Engineer: The target is a protein from Alphaproteobacteria, annotated as RNA signal recognition particle 4.5S RNA: MAYTQIMAAAVPTANKDAYLAHAKAAAALFRKHGALSVVENWGNEVPDGEMTSFPLAVKCQPDETVVIGWISWPDKATHDKAWEVMMPEMHKMGEMPFDGKRMIFGTFDVILEA

The starting design is a 68-residue minibinder: DRYYEPRQRRKGNRLYLRVFRKKDNELVAEVVYERKGGEFRRIKEEIAPELTKDRVRSLLSKGYFYHN

Modelled complex:
Amino acid sequence: MAYTQIMAAAVPTANKDAYLAHAKAAAALFRKHGALSVVENWGNEVPDGEMTSFPLAVKCQPDETVVIGWISWPDKATHDKAWEVMMPEMHKMGEMPFDGKRMIFGTFDVILEA
Amino acid sequence: DRYYEPRQRRKGNRLYLRVFRKKDNELVAEVVYERKGGEFRRIKEEIAPELTKDRVRSLLSKGYFYHN
Repeated sequence: MAYTQIMAAAVPTANKDAYLAHAKAAAALFRKHGALSVVENWGNEVPDGEMTSFPLAVKCQPDETVVIGWISWPDKATHDKAWEVMMPEMHKMGEMPFDGKRMIFGTFDVILEA
Repeated sequence: DRYYEPRQRRKGNRLYLRVFRKKDNELVAEVVYERKGGEFRRIKEEIAPELTKDRVRSLLSKGYFYHN
């Protein structure tokens, strides 16, 4: 069953280029270890919300942009094996250009693809 | 995580990935990698009964974003 890994973060708007460089390195590792695709999205029209929203979920500040990314995997087993191997490699990627403590993420079964 | 704290330590050619229970600071999971010839090899995995492999992987994945 197809399997999706999704993340959301608040990235200082001034750090867009550094974020993209970090994302490219991470994507190369995911693709090397069996990811079908990696997509990163830079926030454009993202509503502030009232009860909840993407900005509220990641505690986005006025000088930050909400980003959301996803990784498509052929199945959970491929995802699990990839992360076992990649865990130490992610350590070598250096300092992140955003506050990782506010990042949220999870994994999902694909239940519809139209 | 509300109940568990991931920590990491590098010593020589080994990387220690650990999960501590916040309420009593008890070590409840440890995964160790050893770097050999530019490649990492997992040489240890110990997980307390209160955690699953999936939960430990999730905790340790987020841990990389909290470290300097």

Where do they meet?

Analyst: The binder's helix lies against a largely hydrophobic target surface formed by Trp83, Met87, Met90, Met96, Met103 and Phe105, with Lys76, Asp80 and Lys101 nearby. Its strands cover the target's Glu84, Pro88 and His91. All structures and binding effects here are predictions from modelled interfaces, not measurements.

Engineer: What does F65Y do in the binder's helix?

Analyst: Predicted binding is about the same, so the start remains our baseline, the best design so far. Either ring rests on target Met96, Gly100 and Met103, and the added hydroxyl finds no new partner.

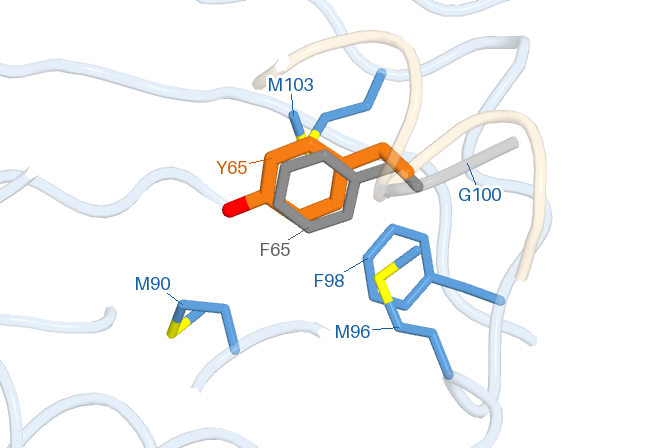
F65Y, with the old side chain gray, the new one orange, and target residues including Met96, Gly100 and Met103 blue. These views use one predicted model apiece and draw its polar contacts as dashes; the text follows the consensus of the predictions, so the two can differ.

Engineer: And R57L+S58A, earlier in that helix?

Analyst: This mutant is neither a better nor a poorer predicted binder, and the baseline stays. Binder Arg57 forms a salt bridge with target Asp80 and leans on Trp83, while binder Ser58 grazes target Phe105. The mutant's placement is uncertain, so contacts cannot explain the tie.

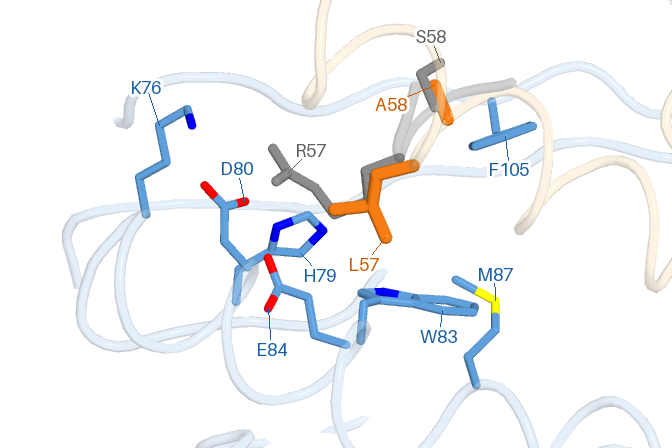
R57L+S58A near target Asp80, Trp83 and Phe105.

Engineer: What about Y66E, at the helix's end?

Analyst: It gives a better predicted binder and becomes the baseline. Both side chains lie against target Lys101. Glutamate's negative charge probably suits that neighbour, although no salt bridge appears.

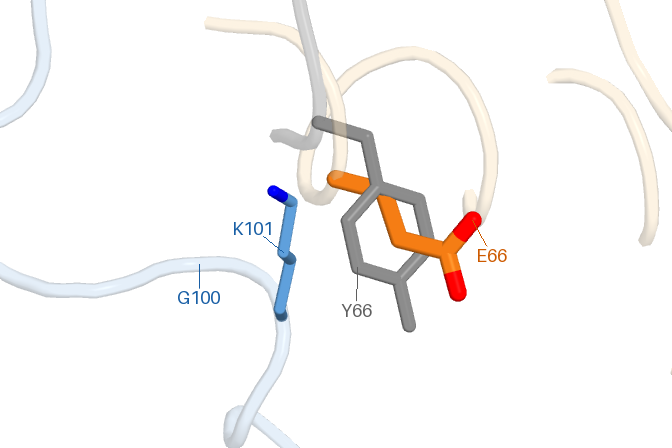
Y66E beside target Gly100 and Lys101.

Engineer: How does F65Y fare on this baseline?

Analyst: Here it makes a better predicted binder and is kept. Binder Phe65 now touches target Met96, Met103 and Phe105, and tyrosine holds these while reaching Gly100. That reach may explain the gain, and the earlier tie suggests that a mutation's value depends on its neighbours.

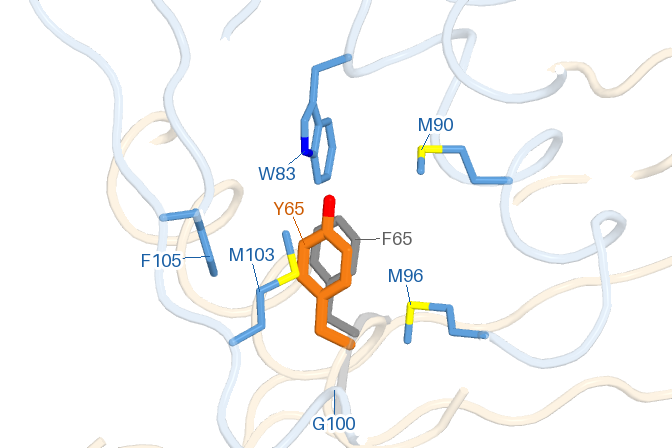
F65Y among target Met96, Gly100, Met103 and Phe105.

Engineer: What happens with R57W?

Analyst: The mutant is a poorer predicted binder and is dropped. Tryptophan settles on target Glu84 and Met87, giving up arginine's salt bridge to Asp80 and its contact with Trp83. A new bridge from binder Lys53 to target Glu84 apparently fails to compensate.

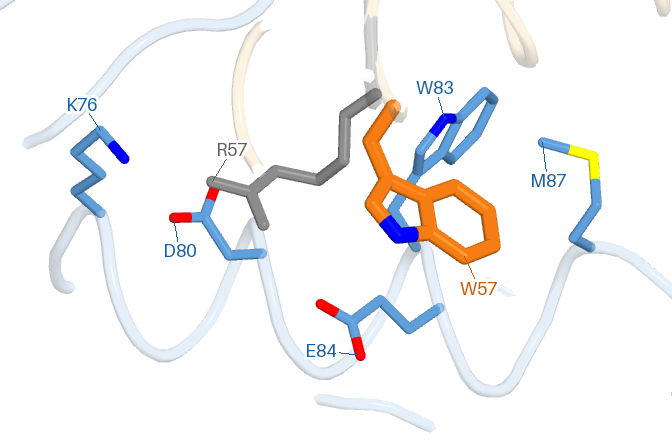
R57W with target Asp80, Trp83, Glu84 and Met87.

Engineer: And Y65M?

Analyst: That is a far poorer predicted binder, so tyrosine stays. Methionine still meets target Met96 and Met103 but misses Gly100 and Phe105, and hydrogen bonds to target Trp83 and Lys101 disappear elsewhere. A flexible chain probably fills this space less well than a broad ring.

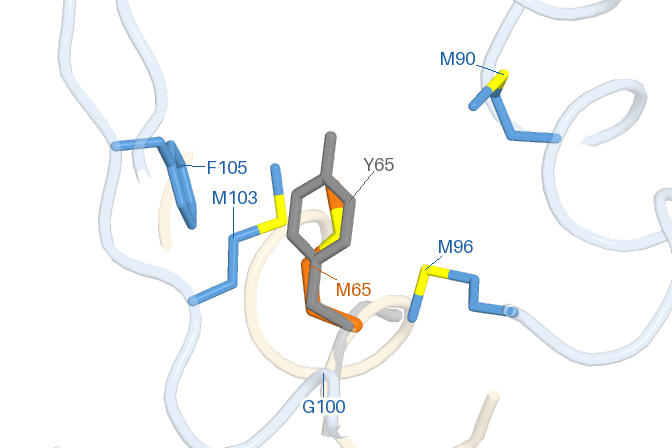
Y65M among target Met96, Gly100, Met103 and Phe105.

Engineer: What about Q8N+Y33W+E66W, spanning strands and helix?

Analyst: Together they make a far poorer predicted binder, and none is kept. In the baseline, binder Gln8 hydrogen-bonds to target His91, binder Tyr33 to the backbone of target Glu84, and the backbone of binder Glu66 to target Lys101. A shorter amide and bulky rings could disturb these bonds, but the mutant cannot be placed reliably, and no single mutation can be blamed.

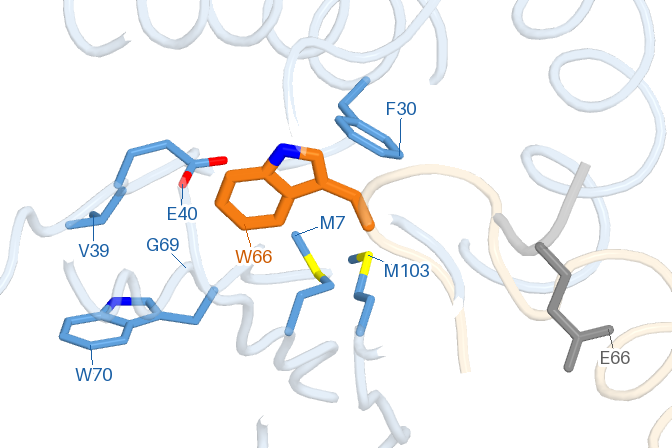
E66W overlaid on the earlier design's pose, with target residues including Phe30, Trp70 and Met103.

Engineer: K62E reverses a charge on the helix. What follows?

Analyst: A much poorer predicted binder, so lysine remains. Binder Lys62 donates hydrogen bonds to the target backbone at Lys101 and Met103. Glutamate still touches target Phe105 but cannot donate to backbone carbonyls, which likely accounts for the loss.

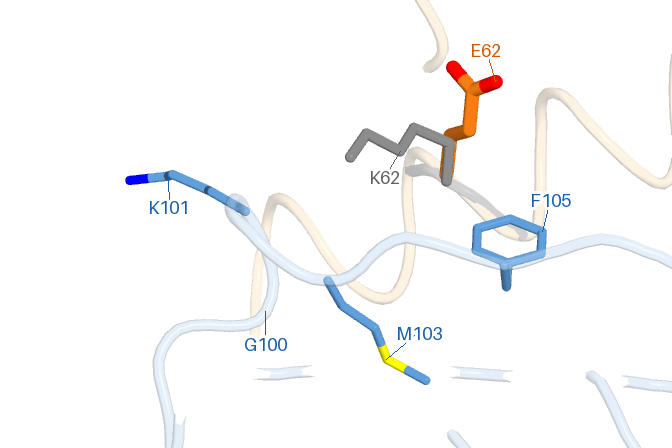
K62E beside target Lys101, Met103 and Phe105.

Engineer: How about L15S+L17M, on the second strand?

Analyst: The pair yields a far poorer predicted binder and is set aside. Binder Leu15 covers target Pro88 and His91, whereas binder Leu17 only brushes Met87 and His91. Small, polar serine may remove useful packing, but the mutations are not separated and the mutant has no dependable modelled position.

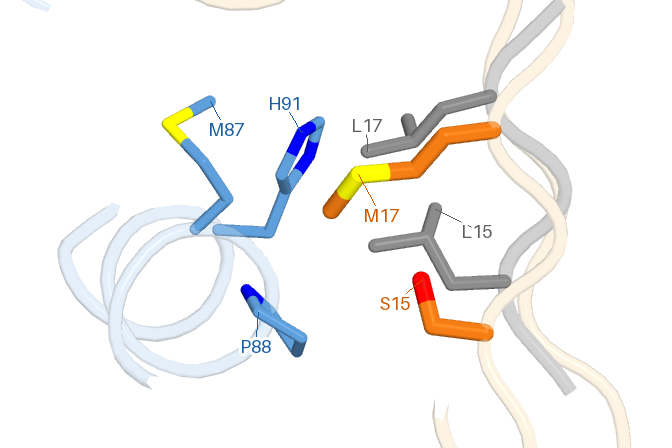
L15S+L17M facing target Met87, Pro88 and His91.

Engineer: And F40V, on the fourth strand?

Analyst: It is a far poorer predicted binder, leaving the baseline unchanged. Phenylalanine spans target Pro88 and Lys92, while valine reaches only Pro88. Binder Leu60 and Ser61 also lose touch with target Trp83, so the ring may help seat the whole binder.

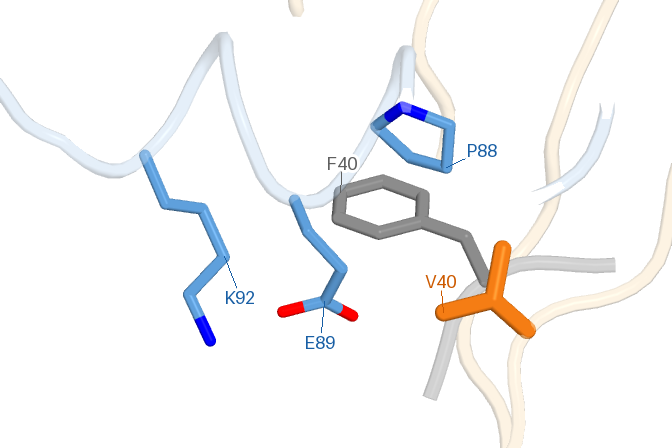
F40V near target Pro88, Glu89 and Lys92.

Engineer: What does S61I do in the middle of the helix?

Analyst: This mutant is a better predicted binder and takes over as baseline. Serine hydrogen-bonds to target Trp83 and touches Phe105, whereas isoleucine presses against both rings. Covering these aromatics with a hydrophobic side chain seems worth more than the lost bond.

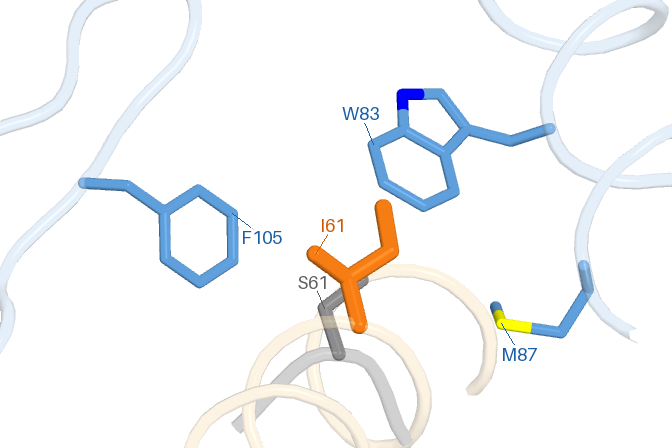
S61I with target Trp83, Met87 and Phe105.

Engineer: What comes of L17K+E66K?

Analyst: A better predicted binder, so both carry forward. Binder position 17 shifts from target His91 to Met87. Binder Lys66 stays against target Lys101, without the earlier backbone hydrogen bond. Binder Leu60 and Ile61 also gain contact with target Met87, which may help. Neither mutation can be credited alone, but position 66 evidently need not be acidic.

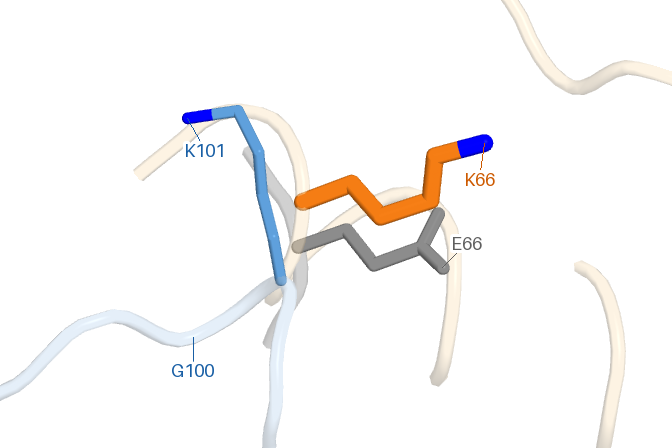
E66K beside target Gly100 and Lys101.

Engineer: And R35E, on the third strand?

Analyst: It produces a far poorer predicted binder and is discarded. Arginine hardly reaches target His91, while glutamate forms a salt bridge with target Lys92. That looks favorable, so the local contacts do not explain the result. Losses elsewhere, including binder Tyr64's hydrogen bond to the backbone of target His91, may contribute.

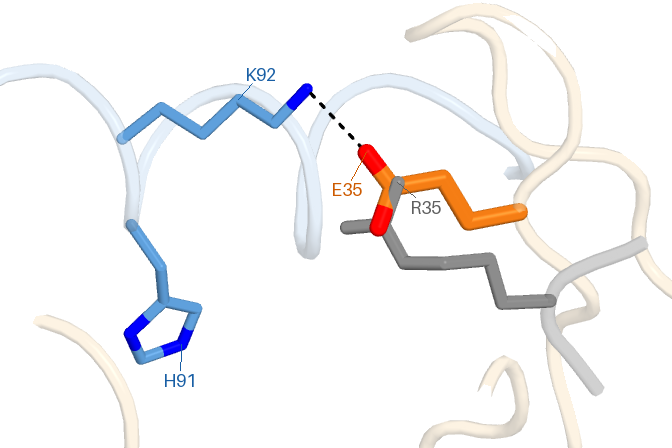
R35E near target His91 and Lys92.

Engineer: How does D54L+I61V compare?

Analyst: It is a much poorer predicted binder than the baseline, which stands. Binder Asp54 makes a salt bridge with target Lys76, which leucine scarcely touches. Valine retains isoleucine's contacts with target Trp83, Met87 and Phe105. The lost bridge is the more visible suspect, though the smaller valine could matter too.

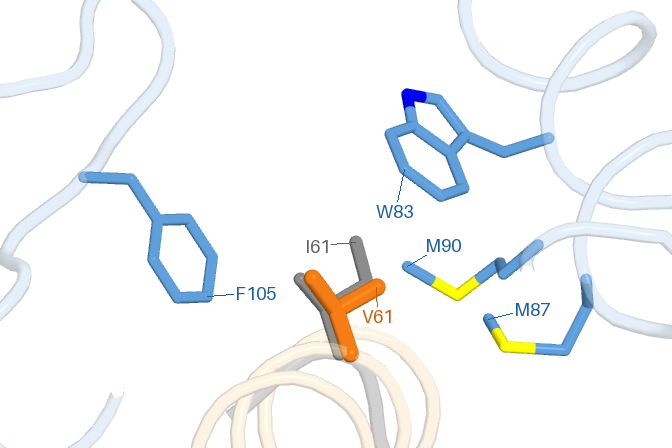
I61V among target Trp83, Met87, Met90 and Phe105.

Engineer: What about F40D+D54N+Y64D?

Analyst: The result is a far poorer predicted binder, and it is not kept. In the baseline, binder Phe40 rests on target Pro88 and Glu89, binder Asp54 pairs with target Lys76, and binder Tyr64 lies on target Met90 and Met96. Swapping rings for small charged groups and neutralizing a salt bridge could each be costly, but the mutant's arrangement is unresolved.

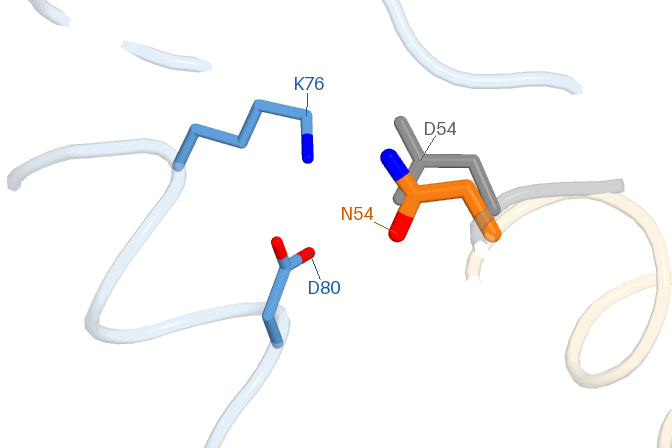
D54N superimposed on the earlier design's pose, with target Lys76 and Asp80.

Engineer: And R57P?

Analyst: Proline makes a far poorer predicted binder, so arginine stays, bridging to target Asp80 and touching Trp83 and Met87. No trustworthy pose emerges for the mutant. Since leucine here is tolerated alongside S58A in the starting design, proline's tendency to break helices is a likelier cause than lost charge alone.

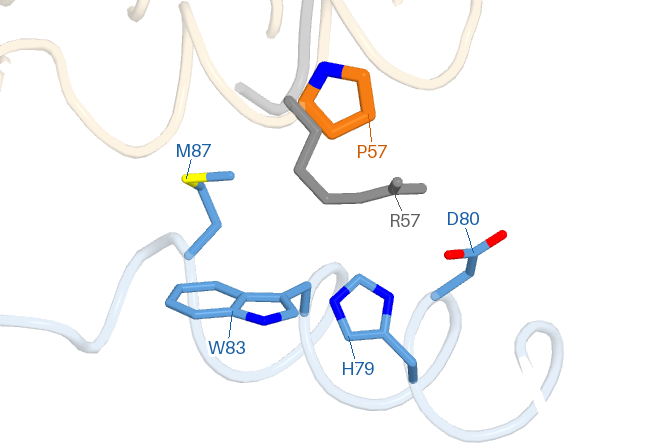
R57P placed on the earlier design's pose, near target Asp80, Trp83 and Met87.

Engineer: What does K17L+Y64I+K66E do?

Analyst: It is a better predicted binder and becomes the baseline. Binder positions 17 and 66 keep their target partners, Met87 and Lys101. At binder position 64, isoleucine nestles against target Met87, Met90 and His91, giving up tyrosine's Met96 contact and hydrogen bond to the His91 backbone. The other two mutations are reversions, so only Y64I separates this mutant from the lower-ranked S61I baseline. That points to isoleucine, perhaps because its compact hydrophobic shape fits the methionines.

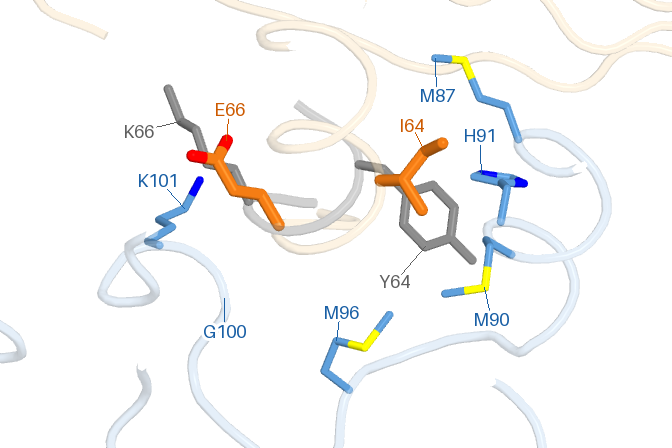
Y64I+K66E with target Met87, Met90, His91 and Lys101.

Engineer: And Y65Q?

Analyst: This one is a far poorer predicted binder, and tyrosine is retained. The ring lies among target Met96, Phe98 and Met103, while glutamine touches Met103 and Phe105. Binder Lys62 also loses its hydrogen bonds to the target backbone. As with methionine, the missing ring seems to matter.

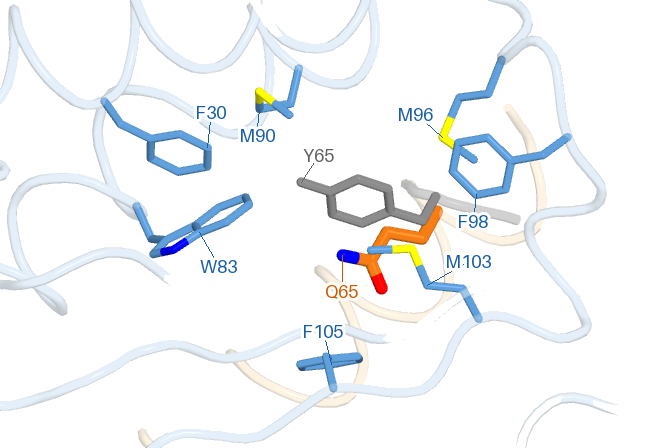
Y65Q among target Met96, Phe98, Met103 and Phe105.

Engineer: Which design comes out best overall?

Analyst: The one carrying S61I+Y64I+F65Y+Y66E, a far better predicted binder than the start, with a confidently modelled interface: DRYYEPRQRRKGNRLYLRVFRKKDNELVAEVVYERKGGEFRRIKEEIAPELTKDRVRSLLIKGIYEHN

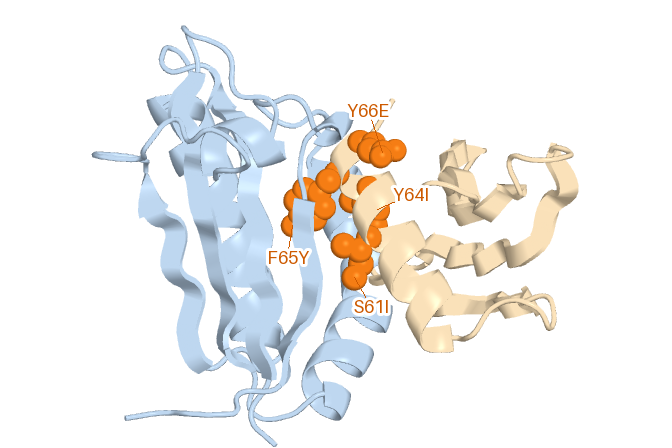
The whole final complex, with the target pale blue, the binder pale orange and side chains that differ from the start as orange spheres.

Engineer: So what does this target want from a binder?

Analyst: The predictions favor a helix with branched hydrophobic side chains at 61, against target Trp83 and Phe105, and at 64, against target Met87 and Met90. Position 65 does best with an aromatic ring beside target Met96 and Met103, and 62 with a lysine able to bond to the target backbone. Glutamate is preferred to tyrosine at 66, though lysine also appears in an improved mutant.

On the binder's strands, the predictions favor a large ring at 40 over target Pro88 and, less certainly, leucine at 15. Binder Asp54 and Arg57 complement target Lys76 and Asp80, although neither salt bridge is shown to be essential.

They disfavor proline or tryptophan at binder position 57, methionine or glutamine at 65, valine at 40, and glutamate at 62 or 35, even though the latter gains a salt bridge.